Antibody swaps against a Tianweitania surface antigen domain-containing protein

Target sequence: MSKADDVSVTTASIAGGQPADTQMISDQSTIRNAVSQADLSTLDQTGMAWTNDETGSRGAISSISEYADSGATCRKFVVSRESYNGVSLYDGDACLVNGRDWKMRAFKSM

Starting antibody Fv, numbered sequentially along each chain: VH: DVQLQESGPSLVKPSQTLSLTCSVTGDSISSGFWSWIRKFPGNRLEYMGFVWTPDFIFYNPSLKSRISITRDTSKNQYYLDLNSVTTEDTATYYCANLHRDYWGQGTLVTVSA VL: DIVLTQSPATLSVTPGNSVSLSCRASQSVSSTLHWYQQKSHESPRLLIKYASTLESGIPSRFSGSGSGTDFTLSINSVETEDFGMYFCQQAELTPWTFGGGTKLEIK

Predicted starting complex, target first:
């Protein structure tokens, strides 16, 4: 599935003139790509950093673990997101769809 | 069976550094969010900060120039240093991992001349 | 910082009756609001996470509701072991903050 399917925004919380949902969708895509590309055999306890030059957001991803769910390969992870609003922490879950594309299945505040 | 235990001085003089240790048994501090929280007289709780990874530590901005949280995974311990204390820092200090609902028993620290 | 305002400050109840405790946030915390109980000489104990999810081992007489800025902890048929302090806590944005607490006491 393409990144266009990740942008389904009907409302946005706006403070200071930028749509919050748009920044979150862009940041989630950045995080999903980082998680999907991580080489778990070489990842150490420090985890990995992520940055999104489009939004200016950044943070860290750690505790990536891979598991199978109904035949799909999935990765659970913990991520920090530093944005203009401050820092938030999330539990994330992304799964490989059709053997090719990773989709963010869950992204919940911690 | 997980246990968090605070240790350190119960009395600190104004302008000194308050240093506390949290010793963790039953789980590893190498993952998760390991926090310091304090409870003032009058039951107000303040979240002070946490260490998550060696490179990612968060501090409450109200304490930003005074607080340091560090860890030693080989001892399975993490630490609080609070500089330049005043009587307003008198509180019960807890180490905690809120996501896993781990709390130490708390240690009362009094700042008094 | 997100301010959490709990009301009432003190709630007196006869065991067997039901009560509701309020927590209001100064801005939306979505559903990232948790409820803790703290009895005298004990550490806080998680009761409800994410506004409405009962923590394992917590009696079913406890329940939570709300989202955004307005949250409620309910205790049906209060038991004598329930007296103590109750705090809400938000983890939507750092710094994470606690409410001022509600003291539940015997009437």
């Amino acid at each position: 599935m393409s990144k266009a399917d990740d942008v389904s925004v009907t409302t946005a919380s706006i403070a200071g003139g930028q749509p919050a949902d748009t920044q979150m969708i862009s940041d989630q895509s950045t995080i999903r790509n980082a998680v999907s590309q991580a080489d778990l055999s070489t990842l150490d306890q420090t985890g990995m950093a992520w940055t999104n030059d489009e939004t200016g957001s950044r943070g860290a991803i750690s505790s990536i673990s891979e598991y199978a769910d109904s035949g799909a390969t999935c990765r659970k992870f913990v991520v920090s997101r530093e944005s203009y609003n401050g820092v938030s922490l999330y539990d994330g879950d992304a799964c490989l769809v059709n053997g090719r594309d990773w989709k963010m299945r869950a992204f919940k505040s911690m | 069976d997980v246990q968090l235990q605070e240790s350190g001085p119960s009395l600190v003089k104004p302008s000194q550094t308050l240093s506390l240790t949290c010793s963790v048994t039953g789980d590893s501090i190498s993952s998760g969010f390991w926090s310091w929280i304090r409870k003032f007289p009058g039951n107000r709780l303040e979240y002070m900060g946490f260490v998550w990874t060696p490179d990612f530590i968060f501090y409450n901005p109200s304490l930003k120039s005074r607080i340091s949280i560090t860890r030693d995974t080989s001892k399975n311990q993490y630490y609080l240093d609070l500089n330049s204390v005043t009587t307003e820092d008198t509180a019960t200090y807890y180490c905690a991992n809120l996501h896993r609902d781990y709390w130490g028993q708390g240690t009362l620290v009094t700042v008094s001349a | 910082d997100i301010v959490l305002t709990q009301s009432p400050a003190t709630l007196s109840v006869t065991p067997g009756n039901s009560v509701s405790l309020s927590c209001r946030a100064s801005q939306s915390v979505s559903s990232t609001l948790h409820w803790y109980q703290q009895k005298s000489h004990e550490s806080p104990r998680l009761l409800i996470k994410y506004a409405s999810t009962l923590e394992s081992g917590i009696p079913s007489r406890f329940s939570g509701s709300g989202s955004g800025t307005d949250f409620t902890l309910s205790i049906n048929s209060v038991e004598t072991e329930d007296f103590g302090m109750y705090f809400c806590q938000q983890a939507e944005l750092t710094p994470w903050t606690f409410g001022g607490g509600t003291k539940l006491e015997i009437k």

All structures and outcomes here are computed predictions that have not been tested in the laboratory.

Step 1. Does heavy-chain F56->N strengthen binding to the target? Prediction: No, binding gets much weaker. In the parent sequence, the best design so far, this CDR-H2 ring lies against target G59 and A60. Such small residues leave a flat surface that a ring can cover, and a short, polar asparagine probably cannot do the same. The variant has no reliable modelled placement, so its contacts are unknown.

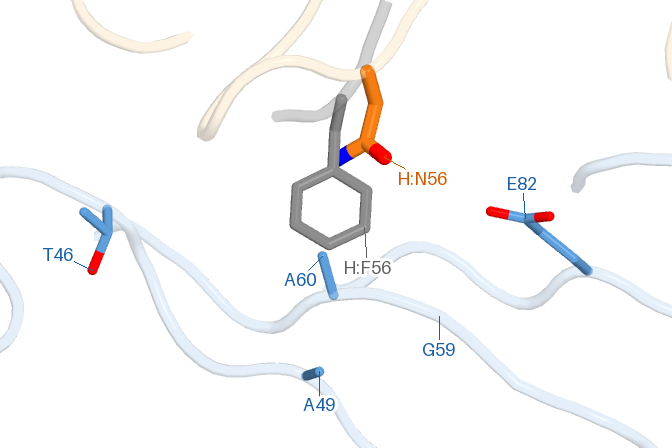
Heavy-chain F56->N near target G59, A60 and E82, with the old side chain gray, the new one orange and target residues blue. In every panel, a dashed line is a polar contact in that particular model; a bond that most other predictions lack is treated as absent in the text.

Step 2. Does the heavy-chain F50->Y variant enhance binding? Prediction: No, it reduces binding sharply. F50, in CDR-H2, rests against target L89 in a hydrophobic pairing. Tyrosine adds only a hydroxyl, which may be crowded or lack a polar partner here. That is an inference, since this variant cannot be placed with confidence either.

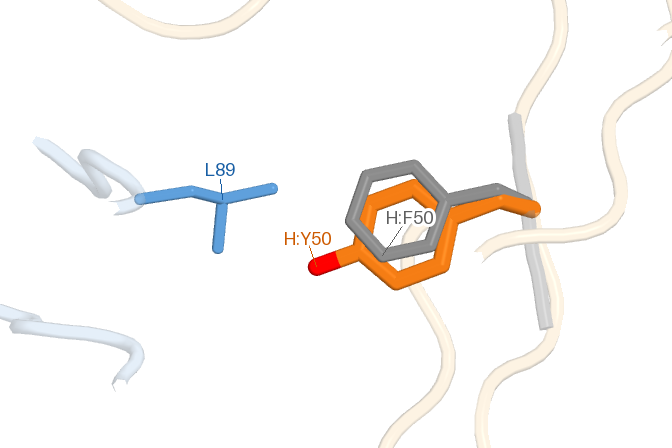
Heavy-chain F50->Y beside target L89, with the variant overlaid on the parent's pose.

Step 3. Could you check whether light-chain A91->R gives the target a stronger partner than the parent sequence? Prediction: Yes, a stronger partner. Both alanine and arginine at this CDR-L3 position only graze target M110, and light-chain Y50 stops packing against that residue, so the contacts do not explain the gain. M110 ends the target sequence as modelled, and a long, positive side chain may suit a negatively charged chain end. The swap is carried forward.

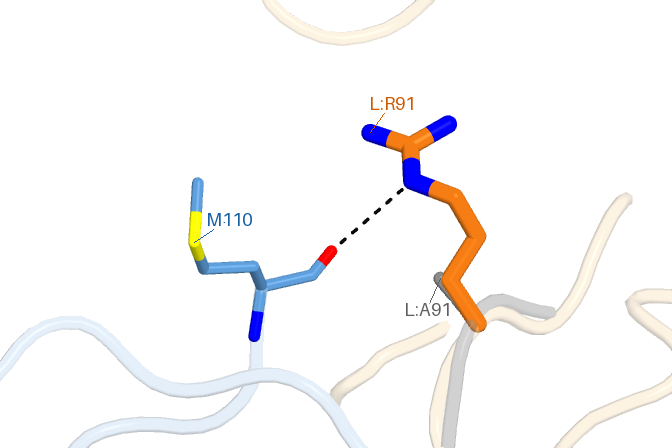
Light-chain A91->R beside target M110.

Step 4. Is binding lost with light-chain R91->Y? Prediction: Yes, binding declines steeply. The parent's arginine makes only light contact with target M110, and the tyrosine variant has no dependable pose to compare. A rigid, uncharged ring may be hard to fit where a small alanine or a flexible arginine is accepted. R91 stays.

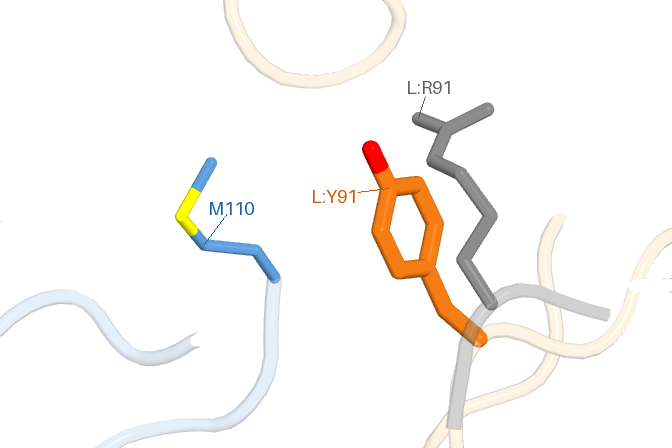
Light-chain R91->Y beside target M110.

Step 5. How does heavy-chain H99->S change affinity for the target? Prediction: It probably lowers it. The CDR-H3 histidine sits against target M110, which the shorter serine hardly reaches, and heavy-chain F33 also loses target V78. New packing appears from heavy-chain W52 to target L89, light-chain Y50 to target S109 and light-chain R91 to target M110, but apparently cannot make up for the missing ring. H99 stays.

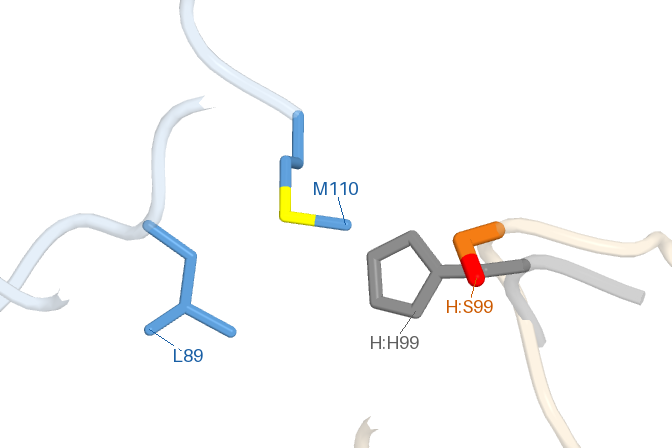
Heavy-chain H99->S near target L89 and M110.

Step 6. Does light-chain L93->K strengthen binding? Prediction: No, binding gets much weaker. The CDR-L3 leucine nestles against N85 and G86 in a target loop, whereas lysine only brushes target N85, V87 and S88. Light-chain R91 gains packing against target M110, yet the design still falls back. A compact, nonpolar side chain seems to suit this loop better than a flexible, charged one, and L93 is kept.

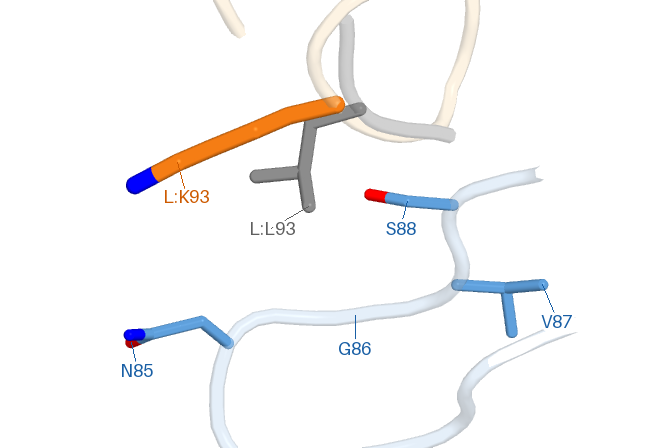
Light-chain L93->K along target N85, G86, V87 and S88.

Step 7. Does the heavy-chain F56->N variant enhance binding now that the parent sequence carries light-chain R91? Prediction: No, it reduces binding. In this parent the ring lies against target S80 and V87. Asparagine gives up both and makes only glancing contact with target T46 and A60, while heavy-chain W52 loses target A60. The swap fares poorly in both backgrounds, which suggests a need for a broad, nonpolar side chain.

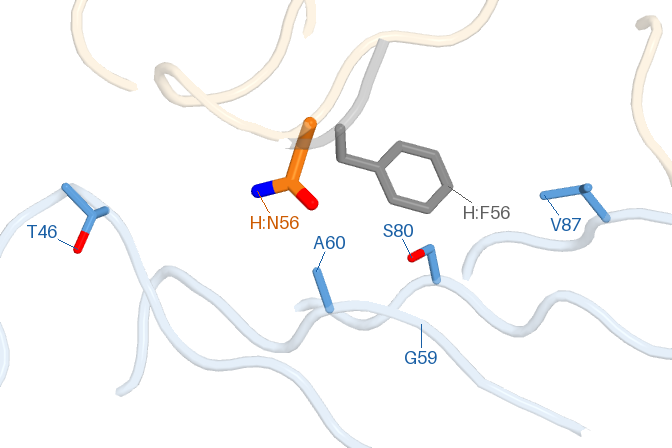
Heavy-chain F56->N among target T46, G59, A60, S80 and V87.

Step 8. Could you check whether heavy-chain W52->L makes a stronger partner than the parent sequence? Prediction: Yes, a far stronger one. The CDR-H2 tryptophan covers target A60, S62, V78, V79 and S80, and leucine keeps A60, S62 and S80. Heavy-chain F33 also loses target V78, and light-chain L93 loses target G86. In exchange, CDR-H1 forms new hydrogen bonds, from heavy-chain S31 to target S63 and from the heavy-chain G32 backbone to target S62 and S63. The smaller side chain probably lets that loop settle against the serines, so covering more surface is not always better. L52 joins the parent sequence.

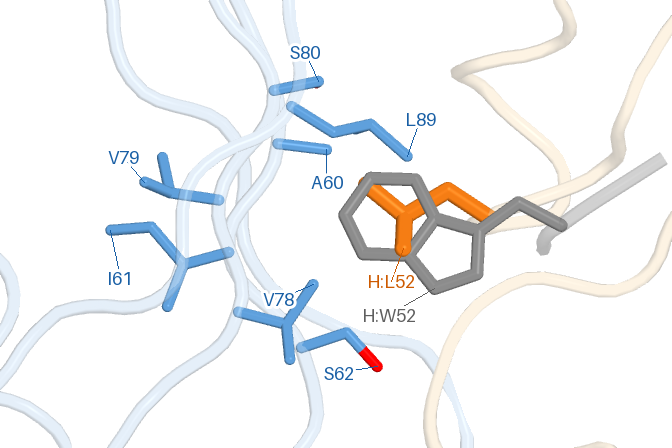
Heavy-chain W52->L against target A60, S62, V78, V79 and S80.

Step 9. Is binding lost with light-chain E55->A? Prediction: No, it is preserved at about the same level. Neither side chain at this CDR-L2 position makes lasting contact with the target, which probably explains why removing the charge matters so little. Light-chain L93 regains target G86 with no clear benefit, and the swap is not adopted.

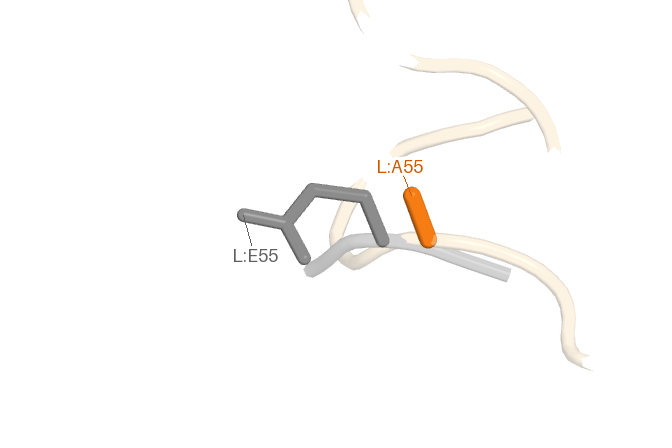
Light-chain E55->A, with no target residue near enough to draw.

Step 10. How does heavy-chain F50->Y change affinity in the parent sequence with heavy-chain L52? Prediction: It probably lowers it a great deal. Tyrosine still meets target L89, but its surroundings rearrange. Heavy-chain F33 trades target M110 for V78 and S80, and heavy-chain F56 picks up target A49. Heavy-chain L52 loses target S80, and the backbone bond from heavy-chain G32 to target S63 disappears. The extra hydroxyl seems to disturb a close fit, in line with step 2, so F50 stays.

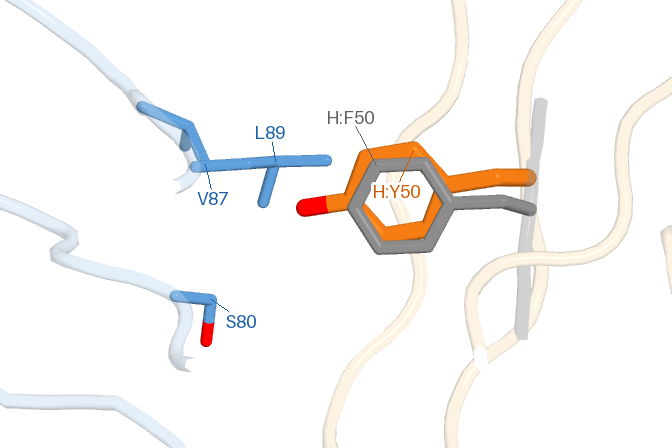
Heavy-chain F50->Y near target S80, V87 and L89.

Step 11. Does light-chain T94->Q strengthen binding? Prediction: Yes, it strengthens binding. In CDR-L3, glutamine keeps threonine's packing and backbone-to-backbone hydrogen bond with target V87, but drops a further bond to that residue's backbone. Elsewhere, heavy-chain H99 gains packing against target D91, and light-chain L93 shifts from target N85 to G86. Light-chain Y50 gains a hydrogen bond to the target M110 backbone as light-chain R91 loses one. Glutamine itself adds no contact, so the gain may come from these small adjustments. Q94 is carried forward.

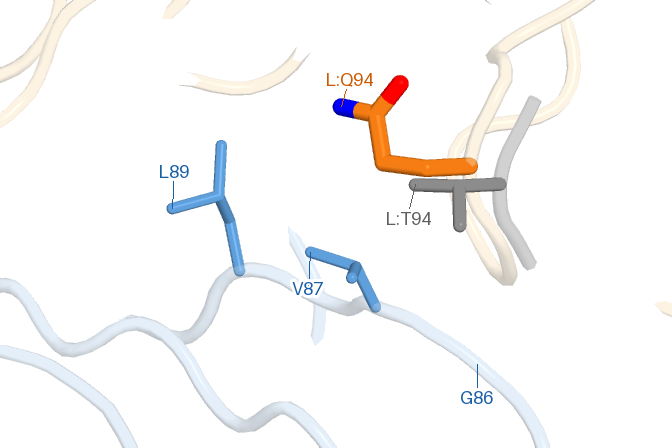
Light-chain T94->Q near target G86, V87 and L89.

Step 12. Does the heavy-chain T53->S variant enhance binding? Prediction: No, it reduces binding. The CDR-H2 threonine leans on target T46, while serine, lacking the methyl group, only skims target T46 and A60. Heavy-chain L52 also loses target S80, and light-chain Y50 loses its bond to the target M110 backbone. The methyl probably fills a small gap or steadies the loop, and T53 is kept.

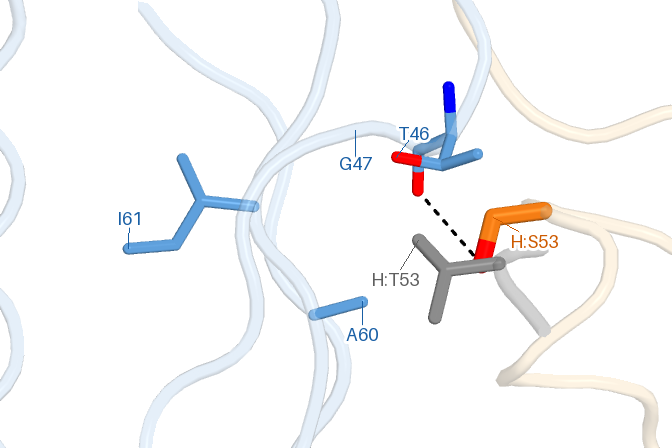
Heavy-chain T53->S near target T46, G47, A60 and I61.

Step 13. Could you check whether heavy-chain F50->V gives the target a stronger partner than the parent sequence? Prediction: No, a weaker one. Phenylalanine reaches target L89, but valine has no sustained contact with the target. Heavy-chain S31 goes from hydrogen bonding with target S63 to simply resting against it, and heavy-chain L52 loses target S80. Taken with the tyrosine results, this suggests that the site needs both the reach and the nonpolar tip of phenylalanine, which stays.

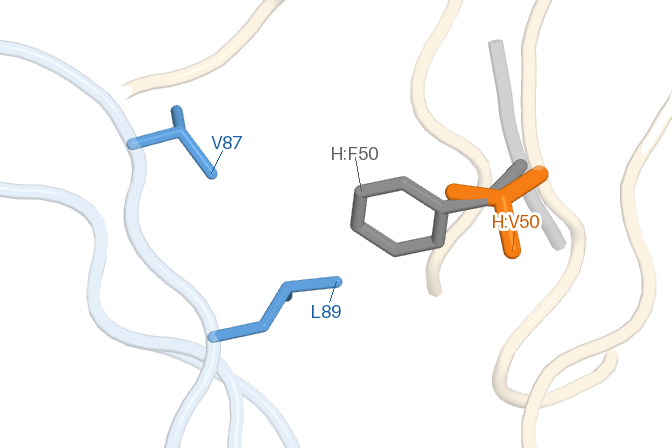
Heavy-chain F50->V near target V87 and L89.

Step 14. Is binding lost with heavy-chain F56->I? Prediction: Yes, binding declines sharply. The ring now spans target G59, A60, S80, E82 and V87, and isoleucine keeps only A60. Heavy-chain L52 loses target A60 and S80, and light-chain Y50 loses its bond to the target M110 backbone, though heavy-chain F33 gains target V78. Since both asparagine and isoleucine fall short, the ring's broad, flat shape seems to matter beyond its hydrophobicity. F56 stays.

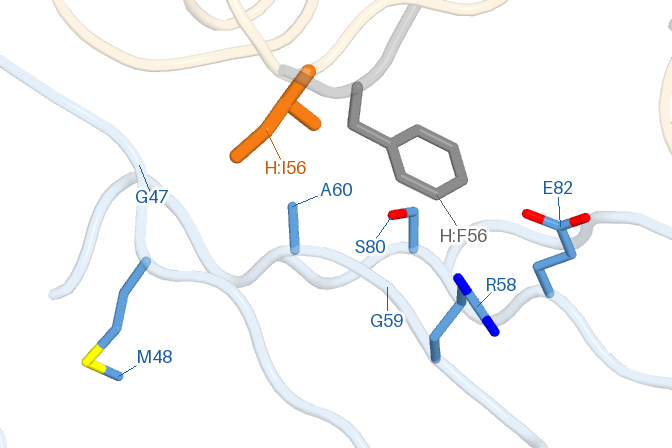
Heavy-chain F56->I among target G59, A60, S80 and E82.

Step 15. How does heavy-chain S31->N change affinity? Prediction: It probably leaves it about unchanged. The CDR-H1 serine hydrogen bonds to target S63, whereas asparagine only grazes target S62 and S63. A new bond from the heavy-chain S30 backbone to target S62 may offset the loss. The swap is not adopted.

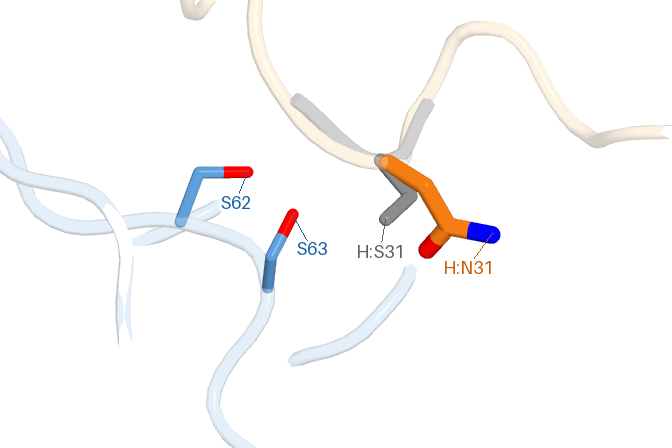
Heavy-chain S31->N beside target S62 and S63.

The best design overall carries heavy-chain W52->L with light-chain A91->R and T94->Q. It has a confidently modelled interface and is predicted to bind far better than the starting antibody.

Final sequence: VH: DVQLQESGPSLVKPSQTLSLTCSVTGDSISSGFWSWIRKFPGNRLEYMGFVLTPDFIFYNPSLKSRISITRDTSKNQYYLDLNSVTTEDTATYYCANLHRDYWGQGTLVTVSA VL: DIVLTQSPATLSVTPGNSVSLSCRASQSVSSTLHWYQQKSHESPRLLIKYASTLESGIPSRFSGSGSGTDFTLSINSVETEDFGMYFCQQRELQPWTFGGGTKLEIK

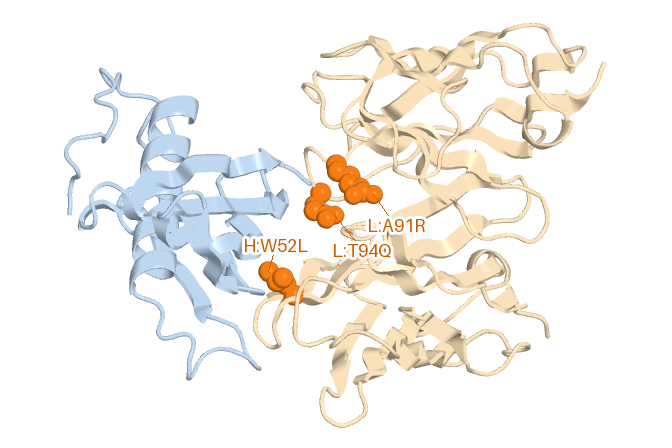
The whole final complex, with the target pale blue, the antibody pale orange and side chains that differ from the start as orange spheres.

What does this target want from a binder? The predictions favor closely fitted, mostly nonpolar side chains over its strands. In the heavy chain, that means F50 against target L89, the flat ring of F56 across target G59, A60, S80, E82 and V87, and T53 against target T46. They favor leucine over tryptophan at heavy-chain 52, apparently leaving room for CDR-H1 to hydrogen bond with target S62 and S63. They also favor heavy-chain H99, which meets target D91 and M110.

In the light chain, the predictions favor R91 beside target M110, L93 against target G86, and Q94 with its backbone paired to target V87. Heavy-chain F33 and light-chain W96 also cover target L89 and M110, while light-chain H34, Y50 and E92 supply hydrogen bonds among target S88, S109 and M110, although none of these binder positions is varied here.

The modelled outcomes argue against smaller side chains at heavy-chain 50, 53, 56 and 99, tyrosine at heavy-chain 50 or light-chain 91, and lysine at light-chain 93. Heavy-chain 31 and light-chain 55 tolerate the swaps tried, with no predicted gain.